# Shaping a minibinder against Pseudomonas CsrA

The target is the carbon storage regulator CsrA from Pseudomonas, an RNA-binding protein. The site is a set of largely hydrophobic strands, bordered by loops and a short helix near the C-terminus. All structures and outcomes here are computed predictions, and none comes from an assay.

Target sequence: MGYLVKNFSSGQSVSITLAEDADCLELAKRMAGTGIRINTIKAKASNARIGFHAPAGLTPKKHYDDHLREGFLALTRKVDEAICITIQPWADPQAALLSLKREGIWVVFFGPHNGGIKLLIQAPQELLVLREELVR

Starting binder, 93 residues: MKEYEKAFKELTEKTEEYIEFMKDFAKNTDNPKKKEYAKLMVGSARKEFKNYVQVLNYHAKKGDYEKFISLAKIMIKDIEEEAKEFFDYAYSQ

The predicted pose of the binder on its target:
């Protein structure tokens, strides 16, 4: 399992990428199921503590500058709220993993926002990025 | 109109109102940071609505209209909260 729990300042980011030795069959099952969970652990005036919980075969890595381009989703999450990233049930899992290998998933801590934090998420179109309360 | 169709219509209308508010703000503001943020949030809201449609269509295909309506109501509340957050940002600095 790939875990990352770190403090972030505005503009810092995480990439979640496919490991070279990933078991793609098992990873596809995990991504179609529980997927990746991103949660706000603490939110302060200038930084936040954010947890990234990814299946084995995916590697979260912190970066000190952002890499975002167009087409990201911006979500506000208060402490203990989460975002889930899964393979869409109607997507081909092999296509999703190929896109994940090519593009990765990028999450930028935009900053504190309205009593929580604002996260910017860029993920392949085969993946579904939802607030956790909309899952199930 | 069926209940789930009413819920989807309301979700669509709320999303369109939110997007139009942000577009109008971006057009009229002379604050470049707020203008860029508003443009960002227009793009994000469109992507969020696309995701919502995909989730709701999934449940409609399964014939689970109770879940469809339940999720649509949560999505509407989320959009209303996002609109309030944007309004507060637009007029707070």
């Amino acid at each position: 399992m790939g875990y990352l729990v770190k403090n972030f300042s505005s503009g810092q980011s995480v990439s979640i990428t496919l490991a070279e030795d990933a078991d793609c069959l098992e990873l596809a099952k995990r991504m179609a199921g529980t997927g990746i969970r991103i949660n706000t652990i603490k939110a302060k005036a200038s930084n936040a503590r954010i947890g990234f919980h990814a299946p084995a075969g995916l590697t979260p890595k912190k970066h000190y500058d952002d890499h975002l381009r167009e087409g990201f989703l911006a979500l506000t999450r208060k402490v203990d709220e989460a975002i889930c990233i899964t393979i869409q049930p109607w997507a081909d899992p092999q296509a999703a993993l190929l896109s994940l290998k090519r593009e990765g998933i990028w999450v930028v801590f935009f900053g504190p926002h309205n009593g929580g934090i604002k996260l910017l998420i860029q993920a392949p179109q085969e993946l579904l990025v939802l607030r956790e309360e909309l899952v199930r | 109109m069926k209940e789930y169709e009413k819920a989807f219509k309301e979700l669509t209308e709320k999303t369109e109102e939110y997007i139009e508010f942000m577009k109008d703000f971006a057009k009229n503001t002379d604050n470049p940071k707020k203008k860029e943020y508003a443009k960002l949030m227009v793009g994000s809201a469109r992507k969020e609505f696309k995701n919502y449609v995909q989730v709701l269509n999934y449940h409609a295909k399964k014939g689970d209209y109770e879940k469809f309506i339940s999720l649509a109501k949560i999505m509407i509340k989320d959009i209303e909260e996002e609109a309030k957050e944007f309004f507060d940002y637009a007029y707070s600095q």

The binder lays its second helix along the target's strands, while its third helix covers the target's Arg131 and Leu134 and reaches Arg136. Each step makes one or more swaps in the binder and is compared with the running best.

## The charged rim

Step 1 combines M41T, K67M, E82I and E85R, and falls far behind in the prediction. The model cannot place this variant reliably. The original residues touched the target's Ala74, Arg136, Arg131 and Thr76, respectively. Losing the salt bridge from binder Glu82 to Arg131 may matter, but the swaps cannot be judged separately.

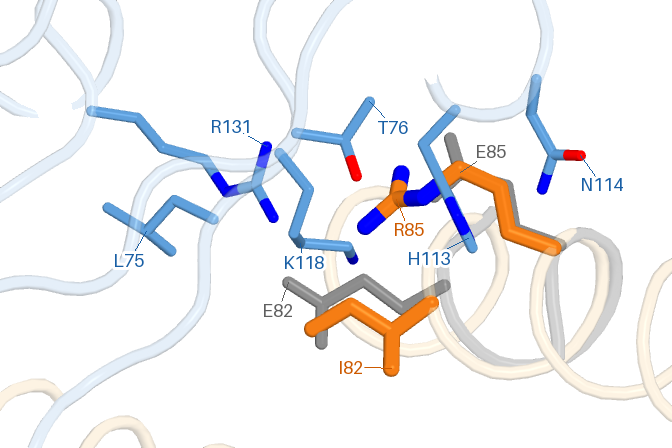
E85R and E82I laid onto the earlier pose near target Thr76, Lys118 and Arg131, with old side chains gray, new ones orange and target residues blue. Only one of the repeated predictions is pictured each time, with dashes for its possible hydrogen bonds; the text goes by what most predictions agree on, which may be fewer bonds.

Step 2, K67E, is expected to enhance affinity and becomes the running best. On the third helix, Lys67 hydrogen-bonded to the backbone of target Arg136, bringing like charges together. Glutamate forms a salt bridge with that arginine, and binder Leu71 now touches it too. Either the new attraction or relief from repulsion could explain the gain.

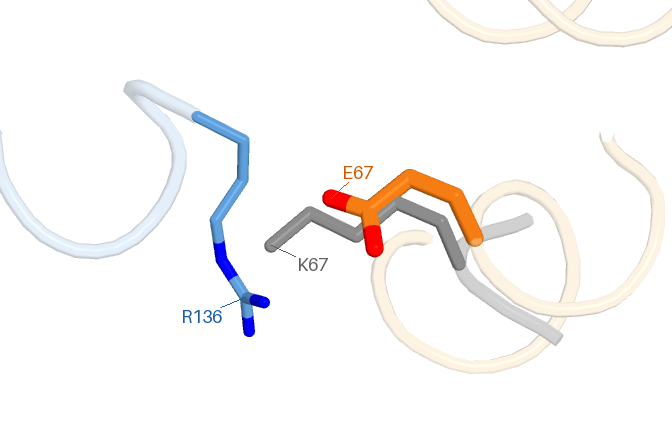
K67E beside target Arg136.

## Around the target's Gln88

Step 3 pairs Q54N with K84Q and comes out ahead in the prediction, so both carry forward. The shorter Asn54, on the second helix, keeps the hydrogen bond to target Gln88 but leaves Trp90, and binder Asn51 gains its own bond to Gln88. Position 84 makes no lasting contact either way. The tighter polar network is a plausible cause, though neither swap is isolated.

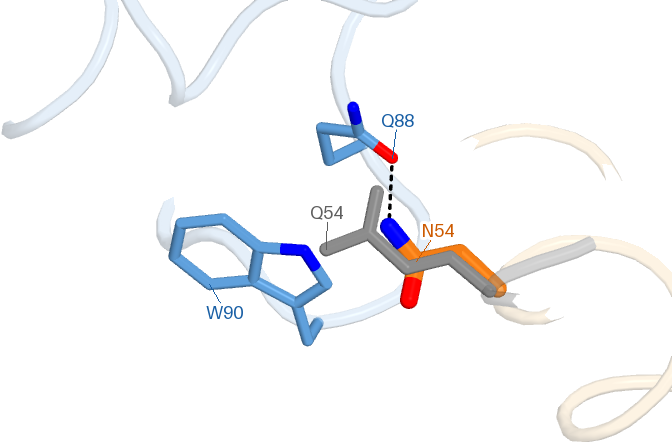
Q54N with target Gln88 and Trp90.

With N54L in step 4, the modelled interaction gets weaker. Leucine recovers contact with target Trp90, but Gln88 loses its hydrogen bonds to binder positions 54 and 51. Satisfying that amide seems worth more than covering the tryptophan.

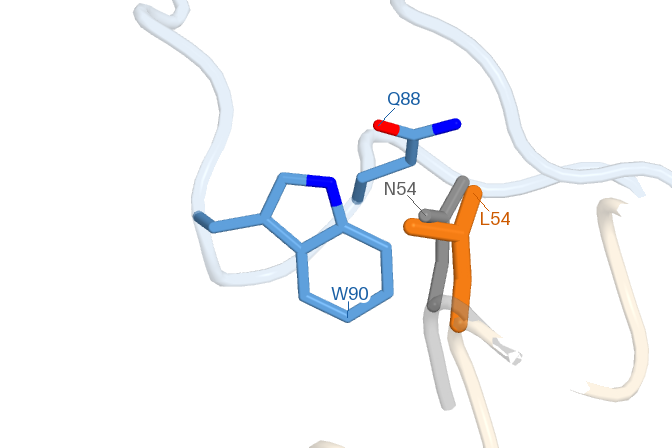
N54L with target Gln88 and Trp90.

Step 5, N51S, is much less likely to bind, by the model. Binder Asn51 bonded to the target's Gln88 and Val129 backbone while resting against Leu128. Serine only grazes Leu128 and Val129, apparently too short to bridge these partners.

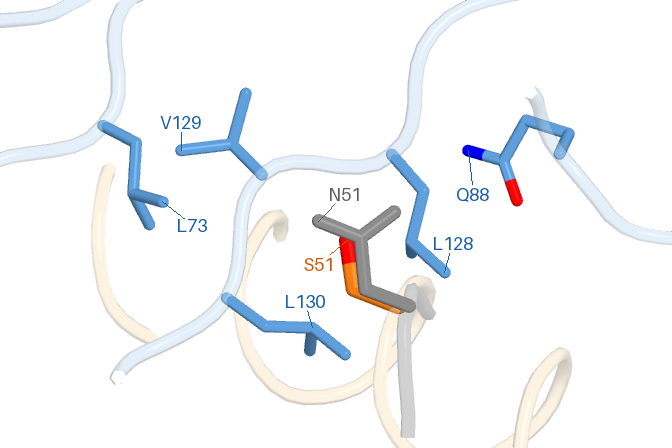
N51S among target Gln88, Leu128 and Val129.

## The strands and their polar neighbors

Step 6 brings E48K, V55N, E67W and S70N, and predicted affinity drops sharply. No dependable binding geometry emerges. Previously, binder Glu48 paired with target Arg131, Val55 touched Leu128, and Glu67 and Ser70 held Arg136. Lysine facing arginine and an amide facing leucine both look unfavorable, but neither is tried alone.

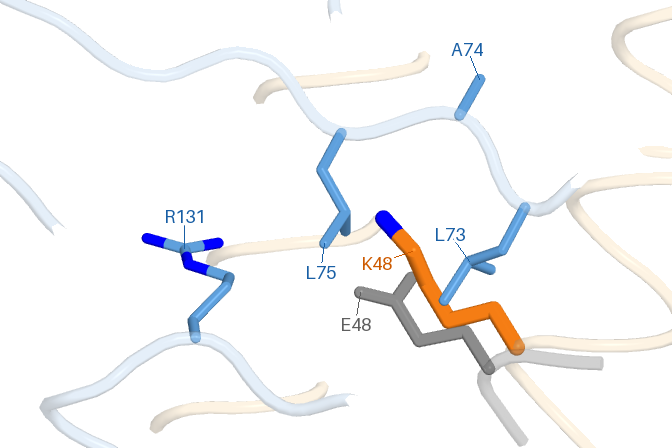
E48K near target Leu73 and Arg131.

In step 7, N51W with E85I comes out behind in the prediction. Tryptophan covers the target's Leu128 and Val129 without asparagine's hydrogen bonds. Isoleucine stays against target Thr76 and His113 but gives up the hydrogen bond to Thr76 and the salt bridge to Lys118. Hydrophobic contact appears a poor exchange at one or both positions.

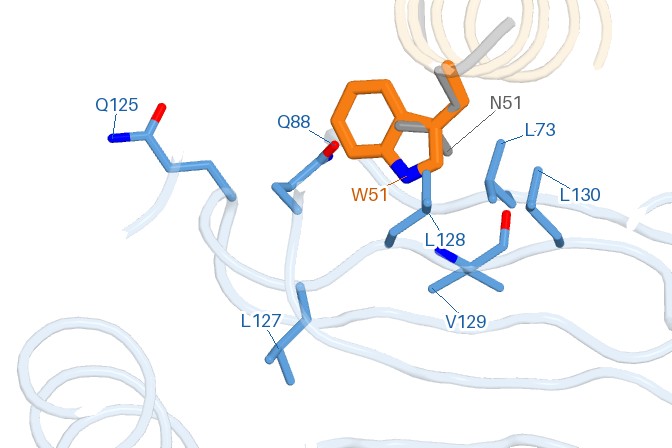
N51W beside target Gln88, Leu128 and Val129.

E85D, step 8, leaves the prediction about level and is not kept. Aspartate retains the salt bridge to target Lys118 and hydrogen-bonds to His113, while binder Glu82 takes over the bond to Thr76. Either acid seems to serve.

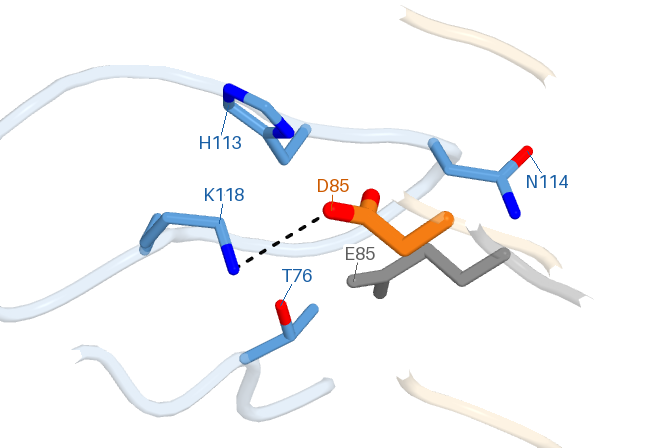
E85D with target Thr76, His113 and Lys118.

## Facing Arg131 and Glu133

Step 9, D78Q, strengthens the modelled interaction and becomes the running best. Asp78, on the third helix, lay against target Arg131 but also close to the negative Glu133. Glutamine keeps the arginine contact and hydrogen-bonds to the glutamate, probably turning a repulsion into an attraction.

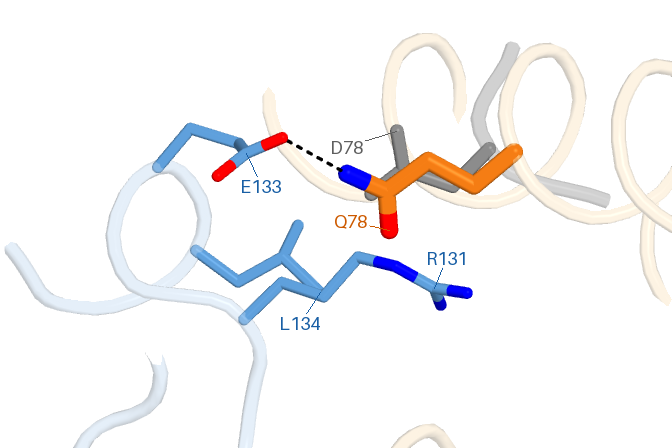
D78Q with target Arg131, Glu133 and Leu134.

Step 10, Q78N with E82Q, makes no real difference to the prediction and is set aside. Asn78 still bonds to target Glu133, and Gln82 replaces the salt bridge to Arg131 with a hydrogen bond. The charge at 82 looks dispensable here, perhaps because binder Glu48 also pairs with that arginine.

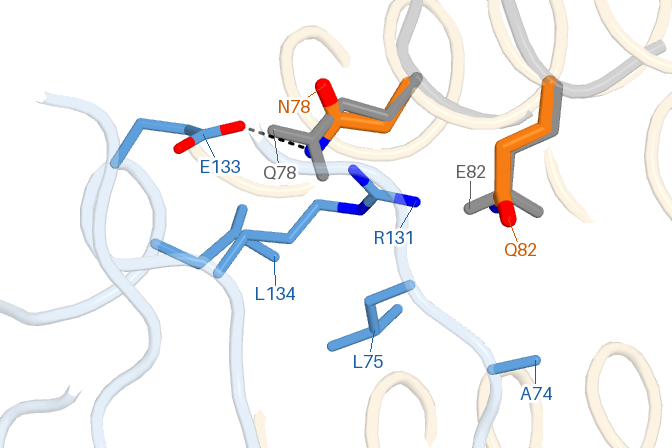
Q78N and E82Q near target Arg131 and Glu133.

Step 11 makes E48Q, N51A, S70P and E82L, which together are expected to reduce affinity greatly. Both acids on target Arg131 are gone: Gln48 rests against Leu73, and Leu82 scarcely reaches the arginine. Ala51 loses the hydrogen bonds to target Gln88 and Val129, while Pro70 abandons Arg136 and may strain its helix. The trimming at 51 echoes step 5, though any of these could contribute.

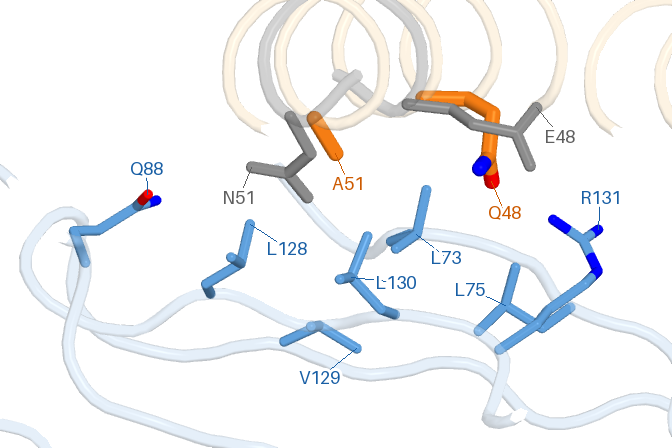
N51A and E48Q near target Gln88, Val129 and Arg131.

After E82D in step 12, predicted binding is essentially unchanged. The shorter acid still forms the salt bridge with target Arg131, and the running best keeps glutamate.

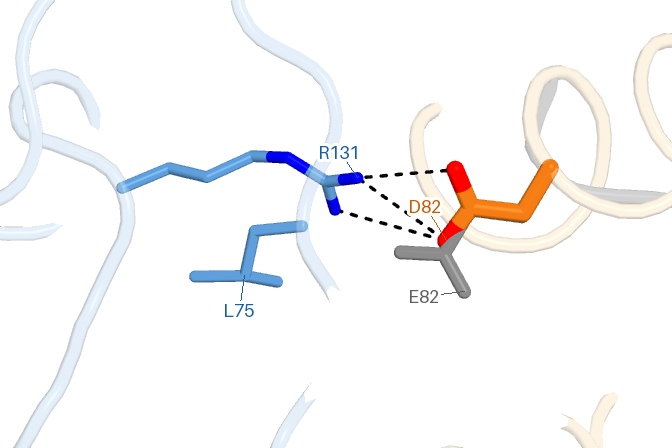
E82D with target Leu75 and Arg131.

## The edges of the site

N54S in step 13 also comes out even in the prediction and is not adopted here. Serine preserves the hydrogen bond to target Gln88, suggesting that a small polar group is enough.

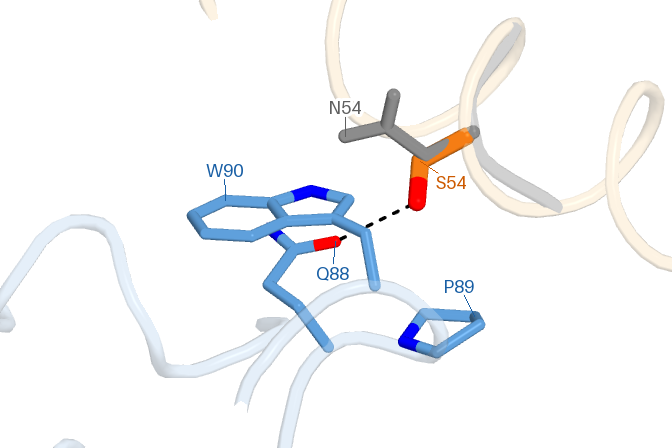
N54S beside target Gln88, Pro89 and Trp90.

Step 14, S70Y, is about as likely to bind as the running best, by the model, and is dropped. Serine's hydrogen bond to target Arg136 gives way to contact from the tyrosine, seemingly a fair trade.

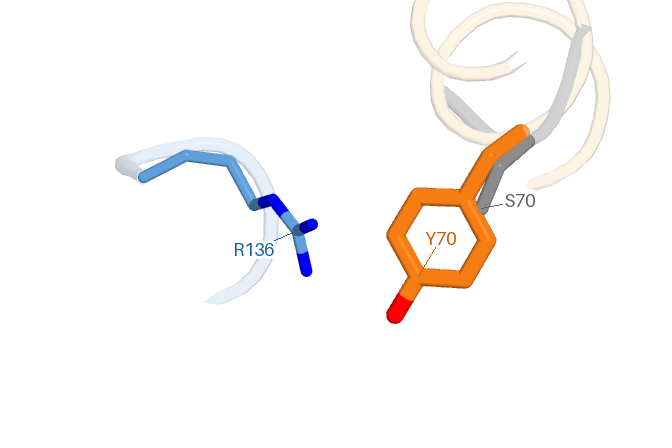
S70Y beside target Arg136.

With M41I in step 15, the modelled interaction holds roughly steady. Methionine sat against target Ala74, whereas isoleucine only brushes Ala74 and Lys118. That contact seems to contribute little, and Met41 stays.

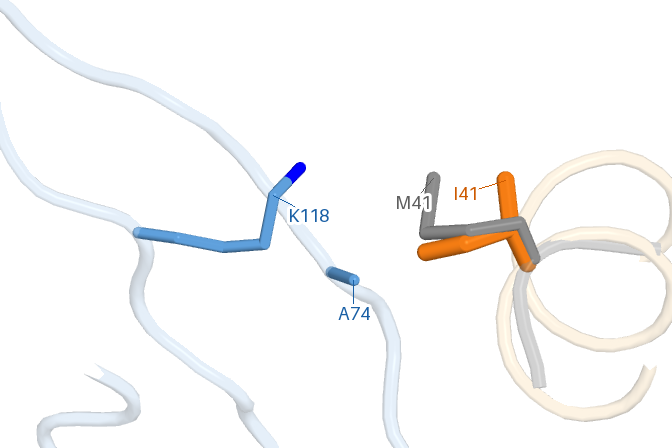
M41I near target Ala74 and Lys118.

## The target's C-terminal end

Step 16 combines K47L, Y58M, L71W and I74F, and the modelled interaction gets much weaker. Binder Leu47 adds contact with target Leu73, Met58 still meets Pro89, and Trp71 and Phe74 keep hold of Leu134, with the tryptophan also reaching Val135. However, target Arg136 loses its polar links to binder Glu67 and Ser70. The larger rings may displace the target's tail, but the contacts do not fully explain so large a drop.

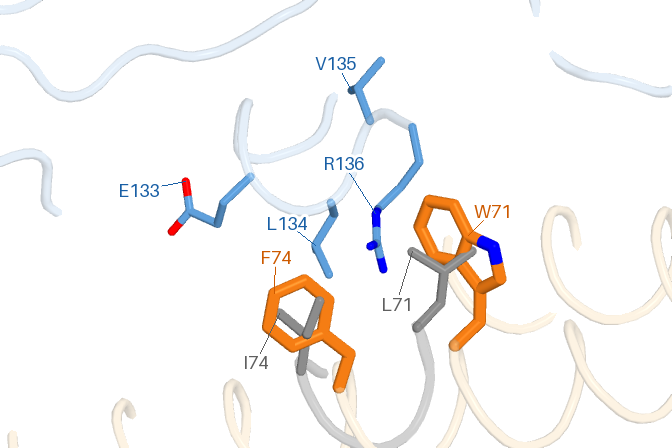
L71W and I74F against target Leu134, Val135 and Arg136.

E67Q, step 17, barely moves the prediction and is left out. Glutamine touches target Arg136 without the salt bridge. In hindsight, step 2 probably gained more from removing lysine than from adding an acid.

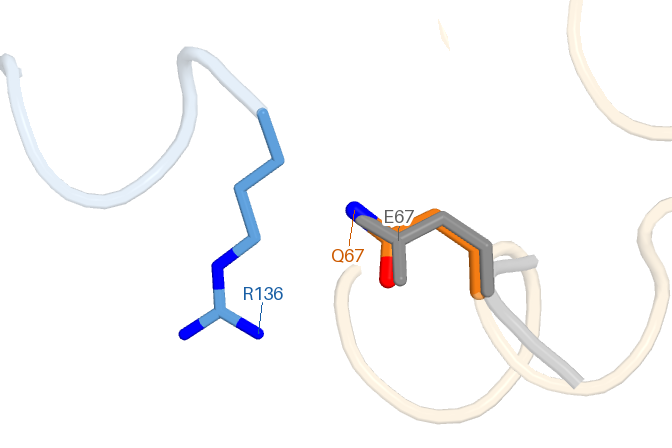
E67Q beside target Arg136.

Step 18 joins K47I, N54S, E67D and Q78F, comes out ahead in the prediction, and is kept. Where Lys47 touched only target Gly71, isoleucine also covers Phe72 and Leu73. Phe78 trades the hydrogen bond to target Glu133 for broad contact with Arg131, Glu133 and Leu134. Ser54 still bonds to Gln88, and Asp67 drifts out of contact as binder His59 meets Arg136. Added hydrophobic contact at 47 and 78 is the likeliest cause, though neither is isolated.

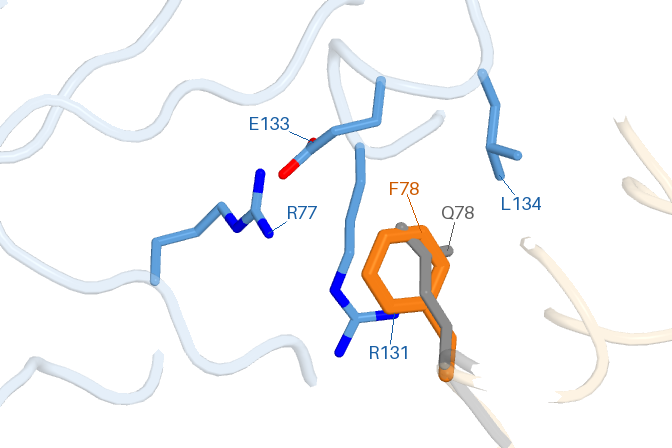
Q78F among target Arg77, Arg131, Glu133 and Leu134.

## What the target asks of a binder

The best design overall is that of step 18, carrying K47I, Q54S, K67D, D78F and K84Q relative to the start. It is predicted to bind far better than the starting binder, with a confidently modelled interface.

Final binder: MKEYEKAFKELTEKTEEYIEFMKDFAKNTDNPKKKEYAKLMVGSARIEFKNYVSVLNYHAKKGDYEDFISLAKIMIKFIEEEAQEFFDYAYSQ

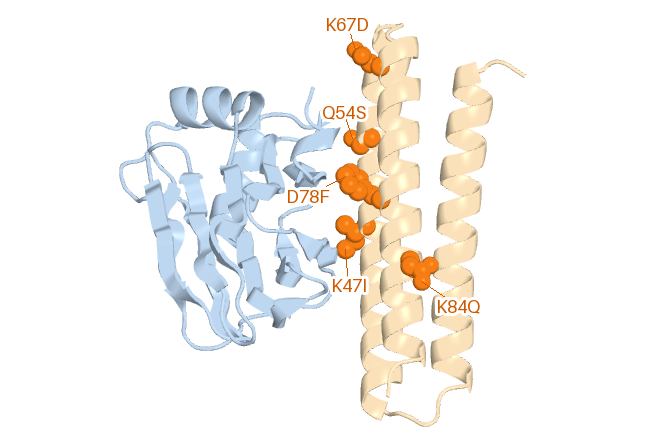
The final complex, with the target pale blue, the binder pale orange and side chains that differ from the start as orange spheres.

The predictions favor asparagine at binder position 51, linking the target's Gln88 and Val129 backbone, supported by a small hydrogen-bonding residue at 54. They favor polar partners for target Arg131, with Glu48 retained and an acid or amide at 82, and an acid at 85 facing Lys118.

Hydrophobic contact carries much of the remaining modelled interface. Binder Leu40 and Ile47 meet target Phe72, Val55 meets Leu128 and Leu130, and Tyr52, Leu71, Ile74, Met75 and Phe78 surround Leu134. Position 78 also accepts a neutral amide, and 41 and 70 tolerate some change.

The predictions argue against lysine at 67 beside target Arg136, aspartate at 78 beside Glu133, leucine at 54, and shortening Asn51. Stripping both acids from Arg131 and enlarging 71 and 74 together also look risky, although that evidence comes only from combined swaps.